The surface that this binder covers runs along helices of the target and onto the edge of a neighboring strand, and it mixes oily patches with many charged and polar side chains. The target is a DUF503 domain-containing protein from an unclassified member of Candidatus Omnitrophota, and the sequence shown may be one domain of it. The binder is a nanobody of 121 residues, whose three variable loops are called CDR1, CDR2 and CDR3. All structures and binding effects described here are computed, not measured; they are plausible, but they remain predictions.

Target sequence: MIVGVLHVDLHLPFAQSLKDKRSVLKSLKDQLHNRFHIAVAEDDANVKWQRAALGIAALGGDRVTVERCFQQIVEWLDTNRFIELIRVEQEWR

Starting nanobody sequence: QVQLQESGGGLVQAGGSLRLSCAASRSIIDSYIMNWYRQPPGMQRELVATILRSGVLSYADSVKGRFTISRDRARNTVYLQMNSLKPEDTGVYYCNAFRLIPGRPEPEDYWGQGTQVTVSS

A model of the two together, with the target as the first chain:
Amino acid sequence: MIVGVLHVDLHLPFAQSLKDKRSVLKSLKDQLHNRFHIAVAEDDANVKWQRAALGIAALGGDRVTVERCFQQIVEWLDTNRFIELIRVEQEWR
Amino acid sequence: QVQLQESGGGLVQAGGSLRLSCAASRSIIDSYIMNWYRQPPGMQRELVATILRSGVLSYADSVKGRFTISRDRARNTVYLQMNSLKPEDTGVYYCNAFRLIPGRPEPEDYWGQGTQVTVSS
């Protein structure tokens, strides 16, 4: 059993308030949950409304399976018009 | 529909450098996530480097600071510059183009044939 964590730093180019940030992130987390079998949480290290960080955790039978899941998530995020990926990093436990 | 061809592999001494190339049959490298994977002898294939459509780069921990992924849109080619090579870097290196298709469960997932990299001590 392999556990992977995908760390994602985001720029929110159209957010003009903390309310806008919360709305975008809520939608993003809901869509990630509905489209992928993963756990997602915000990292609270950044308070700026145009910046956010997510941690995404996945379980799999082997690393190849989890890497594939993360590739699908990263591709899906890269096409989202409300966010820009800044940094993507995988962590393995 | 999309064909990928790797080149630039070979035998090199530890500490040396190689540059791998991945030529695409169509003008598509800005439309796909482009990856380099490697398969060491007797092991599963592993992700080495990624370049997103936006230009964001990601690397496996084992290659950070030594490998650089890049692309040349005019040549439809993705590169992997490998510096400070180690025997542990030995394996078959594969180029991969990946994209989700809206409304379909199956992604577009194209692989090259692979190029052998051997790093001797």

Residues are numbered sequentially along each chain, not by an antibody scheme. On the target, the helices offer Gln71, Gln72, Val74, Glu75, Trp76 and Asp78, and the strand offers Leu85, Ile86, Val88 and Glu89. In the starting model, the binder's Ile33 (CDR1) rests against target Val74 and Glu75, while its Asn35 hydrogen-bonds to Gln71. From CDR2, Leu52 covers Val74, Asp78 and Leu85; Arg53 pairs with the acids Glu75 and Asp78; Ser54 hydrogen-bonds to Asp78; Val56 meets Ile86; and Ser58 bonds to the backbone of Val88. From CDR3, Phe98 and Leu100 lie over the helix around Gln72 and Glu75, and Asp109 forms a salt bridge with Arg68. Binder Lys64, in the framework, does the same with Glu89.

What happens when the starting design's CDR2 arginine becomes an acid, p.Arg53Glu?

Prediction: the mutant is predicted to weaken binding greatly, so the starting design remains the best so far. Arg53 makes salt bridges with target Glu75 and Asp78, bonds to the backbone of Glu75, and uses its own backbone to bond to Asp78. With Glu53 the model finds no placement it can trust. A likely reason is repulsion, since a negative side chain now faces two acids.

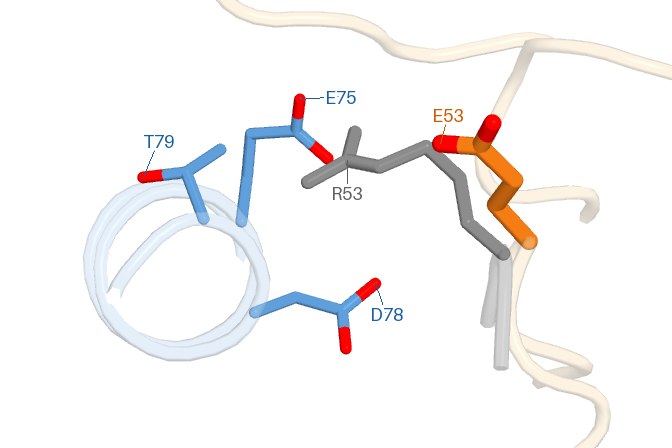
p.Arg53Glu, with the old side chain in gray, the new one in orange and target residues Glu75, Asp78 and Thr79 in blue. The close-ups each come from a single predicted structure, whose polar contacts are dashed; the discussion ignores those that don't recur across predictions.

In CDR3, how does the best design so far respond to a larger, aromatic side chain, p.Leu100Phe?

Prediction: this mutant is predicted to weaken binding, and the mutation is not kept. Leu100 touches target Gln72, Glu75 and Trp76. Phe100 gives up Gln72, reaches Arg35 instead, and gains a backbone hydrogen bond to Glu75. Elsewhere, the bond from binder Ser54 to Asp78 disappears. The extra bulk perhaps fits less well here, despite the new contacts.

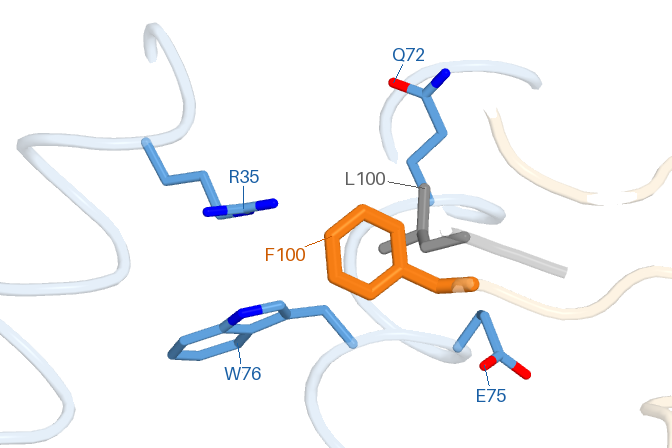
p.Leu100Phe beside target residues Arg35, Gln72, Glu75 and Trp76.

What if the CDR2 serine gains a negative charge, p.Ser54Asp?

Prediction: binding is predicted to weaken greatly, and the best design so far stands. Ser54 hydrogen-bonds to target Asp78, but the model offers no reliable pose for Asp54, so its contacts cannot be read. Placing one acid beside another is probably unfavorable.

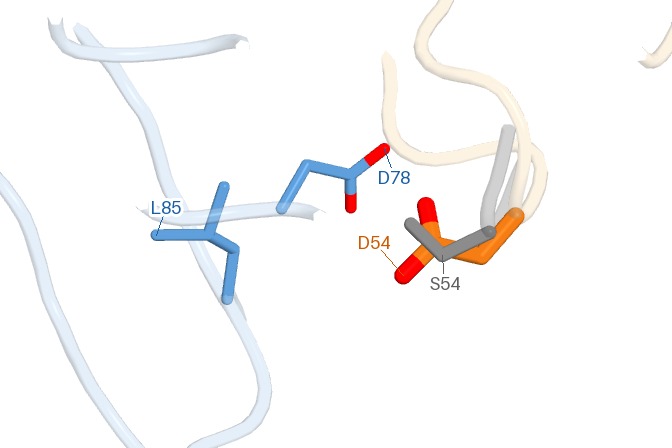
p.Ser54Asp near target residues Asp78 and Leu85.

And if the CDR3 leucine is trimmed rather than enlarged, p.Leu100Val?

Prediction: the mutant is predicted to weaken binding, so Leu100 stays. Where leucine touches target Gln72, Glu75 and Trp76, valine keeps only Glu75. The shorter side chain presumably covers too little of the helix.

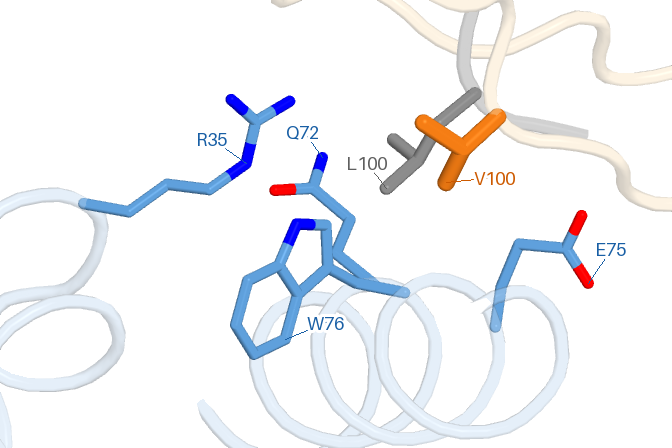
p.Leu100Val beside target residues Arg35, Gln72, Glu75 and Trp76.

Can CDR1 accommodate a long, positively charged side chain, p.Asn35Arg?

Prediction: a large loss is expected; the mutation is predicted to weaken binding greatly and is dropped. Asn35 hydrogen-bonds to target Gln71. For Arg35 the modelled interface is too uncertain to interpret. Arginine is much bigger than asparagine and carries a charge, so it may not fit in the same space.

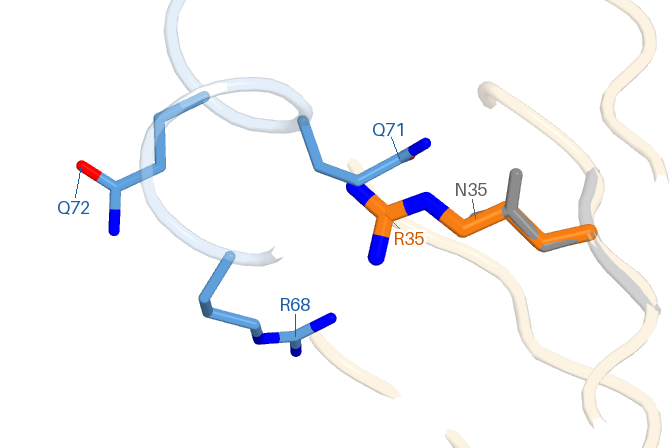
p.Asn35Arg, laid onto the earlier design's pose, near target residues Arg68, Gln71 and Gln72.

What does a change of shape at nearly constant size do in CDR1, p.Ile33Leu?

Prediction: this mutant is predicted to strengthen binding, and it becomes the best design so far; Leu33 is carried forward. Ile33 rests on target Val74 and Glu75, whereas Leu33 rests on Gln71 and Val74. Around it, binder Leu47 now touches Gln71 and binder Thr50 hydrogen-bonds to it, though Ser54 loses its bond to Asp78. The added contacts at Gln71 may outweigh that loss.

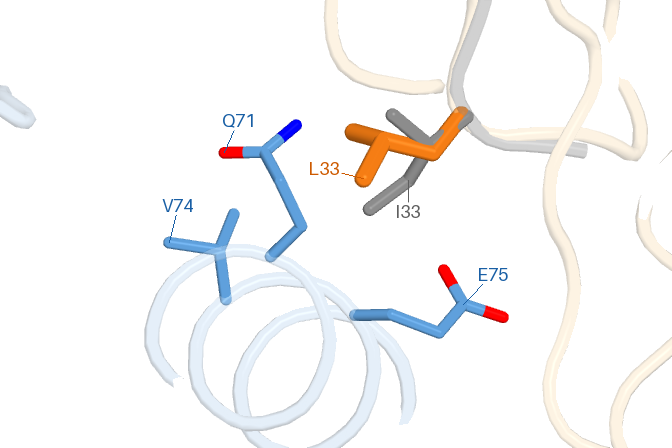
p.Ile33Leu beside target residues Gln71, Val74 and Glu75.

With Leu33 in place, what follows from exchanging a small CDR2 residue for a long, charged one, p.Ser58Arg?

Prediction: it is predicted to weaken binding greatly, and Ser58 is retained. Serine's side chain hydrogen-bonds to the backbone of target Val88 and also lies against that residue. The model cannot place the arginine mutant with confidence. Size is a plausible cause, as arginine needs far more room than serine.

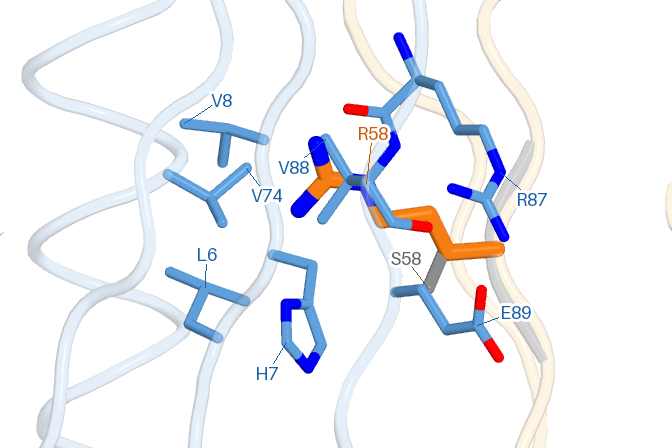
p.Ser58Arg, laid onto the earlier design's pose, near target residues Leu6, His7, Val8, Val74, Arg87, Val88 and Glu89.

How does CDR3 fare when an aromatic residue becomes an acid, p.Phe98Asp?

Prediction: the mutant is predicted to weaken binding greatly, leaving the best design so far unchanged. Phe98 covers parts of target Gln72 and Glu75. Asp98 yields no dependable pose. A small, charged side chain cannot replace the oily contact that phenylalanine supplies, which probably matters here.

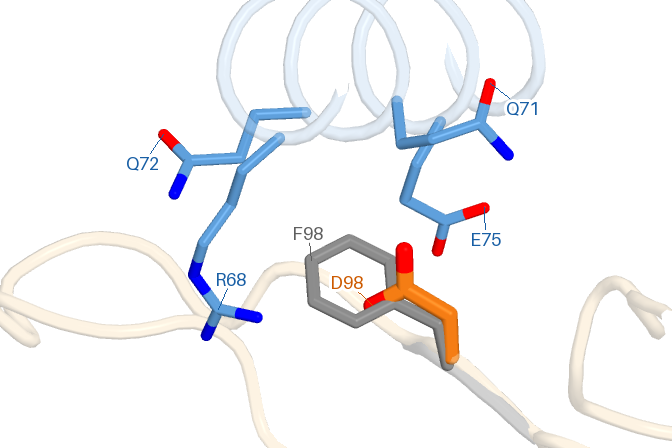
p.Phe98Asp, laid onto the earlier design's pose, near target residues Arg68, Gln71, Gln72 and Glu75.

Is there room for a ring at the CDR2 threonine, p.Thr50His?

Prediction: this mutation is predicted to weaken binding greatly and goes no further. Thr50 hydrogen-bonds to target Gln71; His50 loses that bond and makes only slight contact with Val74 and Val88. Binder Ser54 regains its bond to Asp78, but Leu33 loses Val74 and Leu47 loses Gln71. The larger ring may be disturbing its neighbors.

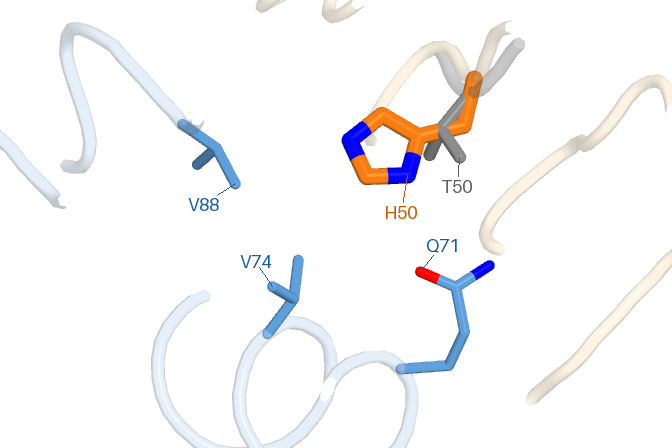
p.Thr50His beside target residues Gln71, Val74 and Val88.

What if the CDR2 arginine gives way to a large aromatic residue, p.Arg53Trp?

Prediction: binding is again predicted to weaken greatly, so Arg53 remains. It forms salt bridges with target Glu75 and Asp78, plus a backbone hydrogen bond to Asp78. No trustworthy pose emerges for Trp53. Tryptophan has no positive charge to offer the two acids, which probably accounts for at least part of the loss.

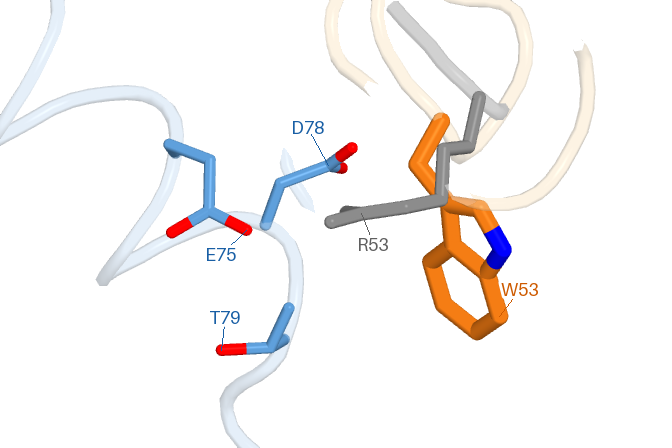
p.Arg53Trp near target residues Glu75, Asp78 and Thr79.

Opposite the strand, what does an acid do in place of an oily CDR2 side chain, p.Val56Asp?

Prediction: the mutant is predicted to weaken binding greatly and is set aside. Val56 lies against target Ile86, an oily partner. With Asp56 the model gives no clear interface. A charged group is a poor match for isoleucine, so this result seems chemically reasonable.

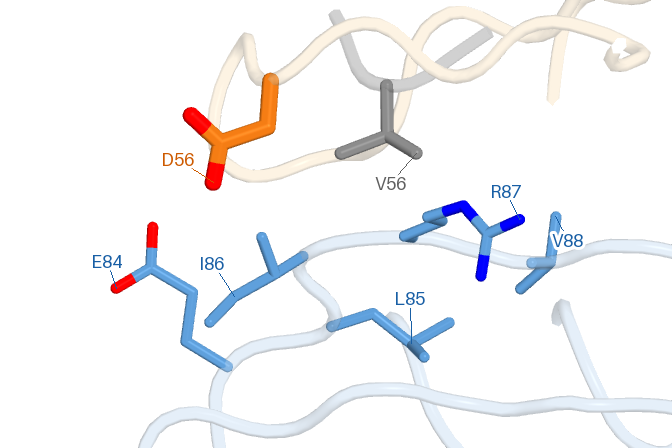
p.Val56Asp near target residues Glu84, Leu85, Ile86, Arg87 and Val88.

Back in CDR3, what comes of a positive charge, p.Phe98Arg?

Prediction: it is predicted to weaken binding greatly, and Phe98 stays. The phenylalanine's contacts with target Gln72 and Glu75 have no readable replacement, because the arginine mutant lacks a confident pose. Arginine could in principle attract Glu75, so the loss of an oily side chain looks the likelier explanation.

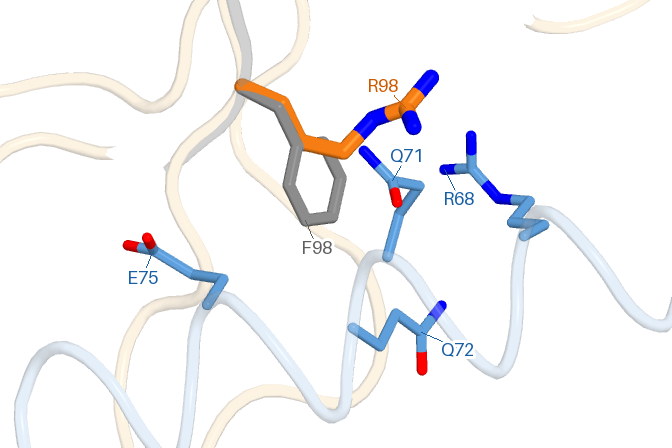
p.Phe98Arg, laid onto the earlier design's pose, near target residues Arg68, Gln71, Gln72 and Glu75.

And a polar side chain with no charge at the same place, p.Phe98Asn?

Prediction: this too is predicted to weaken binding greatly, and the best design so far is unaltered. Asn98 leaves the model without a reliable placement on target Gln72 and Glu75, where Phe98 rests. Since this mutation adds no charge, polarity itself is probably unwelcome.

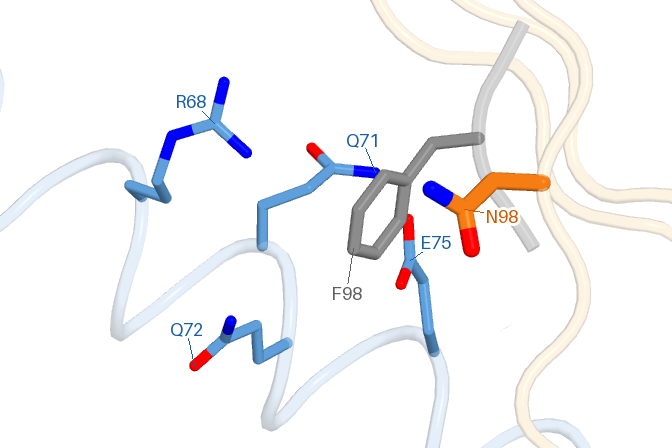
p.Phe98Asn near target residues Arg68, Gln71, Gln72 and Glu75.

What if that CDR3 residue stays oily but loses its ring, p.Phe98Leu?

Prediction: the mutant is predicted to strengthen binding and becomes the best design so far, with Leu98 joining Leu33. Leu98 touches target Gln71 and Gln72 instead of Gln72 and Glu75, and binder Arg53 now also rests on Thr79. Leucine keeps the oily character, but these contacts do not clearly show why it should surpass phenylalanine.

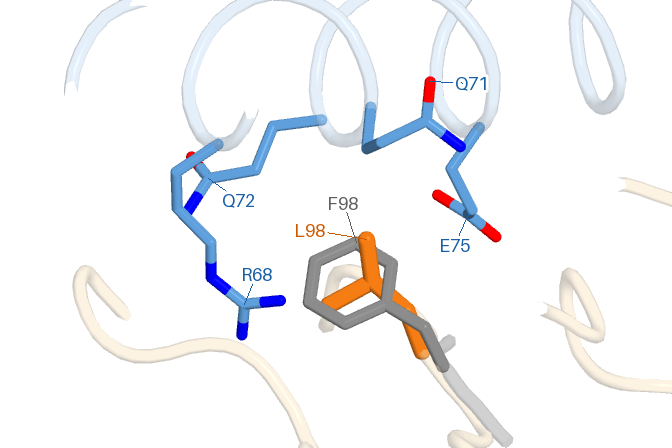
p.Phe98Leu beside target residues Arg68, Gln71, Gln72 and Glu75.

With both leucines present, how does CDR2 take a very large aromatic residue, p.Thr50Trp?

Prediction: it is predicted to weaken binding, so Thr50 is kept. Trp50 lies against target Gln71, Val88 and Gln90, but Thr50's hydrogen bond to Gln71 is gone. Leu33 also loses Val74, and Arg53 loses Thr79. The added bulk may cost more than its wider contact returns.

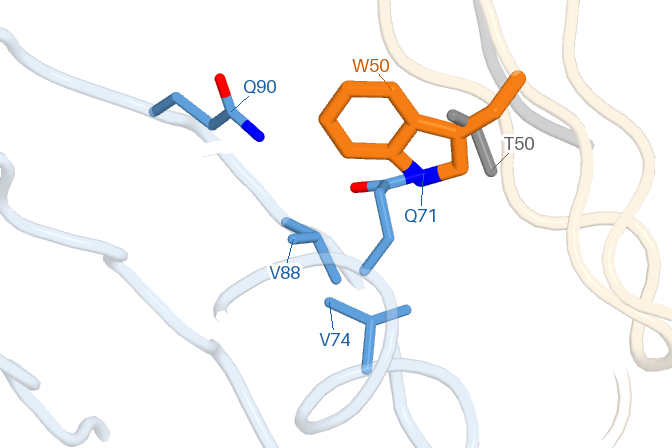
p.Thr50Trp beside target residues Gln71, Val74, Val88 and Gln90.

Does one more carbon facing the strand matter, p.Val56Leu?

Prediction: binding is predicted to stay about the same, and the mutation is not carried forward. Val56 meets target Ile86; Leu56 extends to Leu85, Ile86 and Arg87. Meanwhile, Arg53 loses its contact with Thr79. The gain and the loss may roughly cancel.

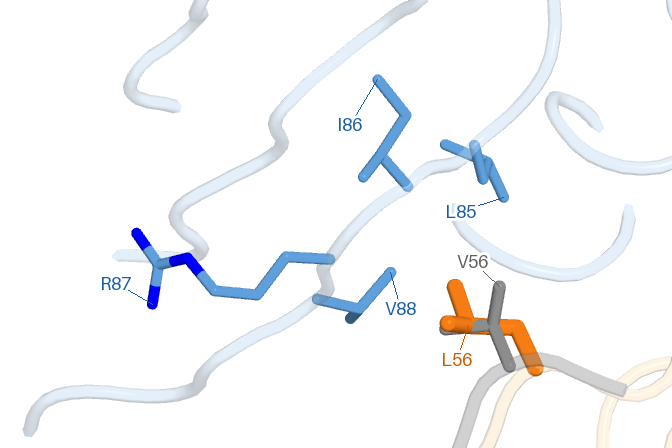
p.Val56Leu beside target residues Leu85, Ile86, Arg87 and Val88.

The overall best is therefore the starting design with p.Ile33Leu and p.Phe98Leu, and it is predicted to bind far more strongly than the start.

Final nanobody sequence: QVQLQESGGGLVQAGGSLRLSCAASRSIIDSYLMNWYRQPPGMQRELVATILRSGVLSYADSVKGRFTISRDRARNTVYLQMNSLKPEDTGVYYCNALRLIPGRPEPEDYWGQGTQVTVSS

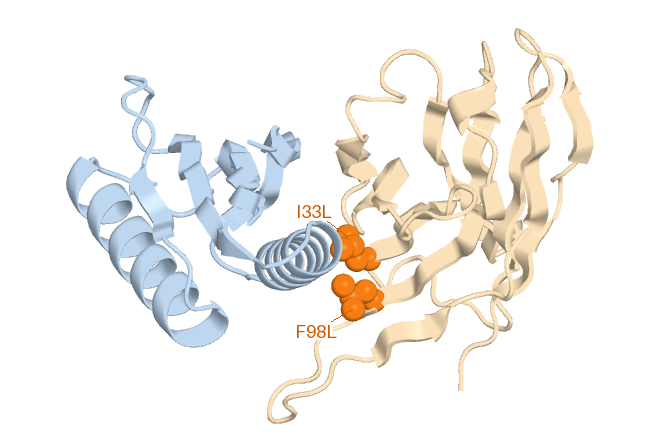
The whole final complex, with the target in pale blue, the binder in pale orange and the side chains that differ from the start as orange spheres.

What does this target want from a binder? The predictions favor oily side chains of the right size over the helix. Leucine is preferred to isoleucine at binder position 33 and to phenylalanine at 98, where aspartate, arginine and asparagine all fare badly. At 100, leucine does better than either the larger phenylalanine or the smaller valine. Opposite Ile86, position 56 accepts valine or leucine but not aspartate.

Small polar residues suit the positions between these. Thr50 and Asn35 both hydrogen-bond to Gln71, and Ser58 bonds to the backbone of Val88; the bulkier replacements tried there all lose ground. Near Glu75 and Asp78, the predictions favor arginine at 53 and advise against acids at 53 and 54. Some doubt remains: the final model no longer shows Arg53's salt bridges or Ser54's bond to Asp78, so the worth of each contact is unsettled. Leu52, Lys64 and Asp109 also appear to support the interface, but no mutation tests them.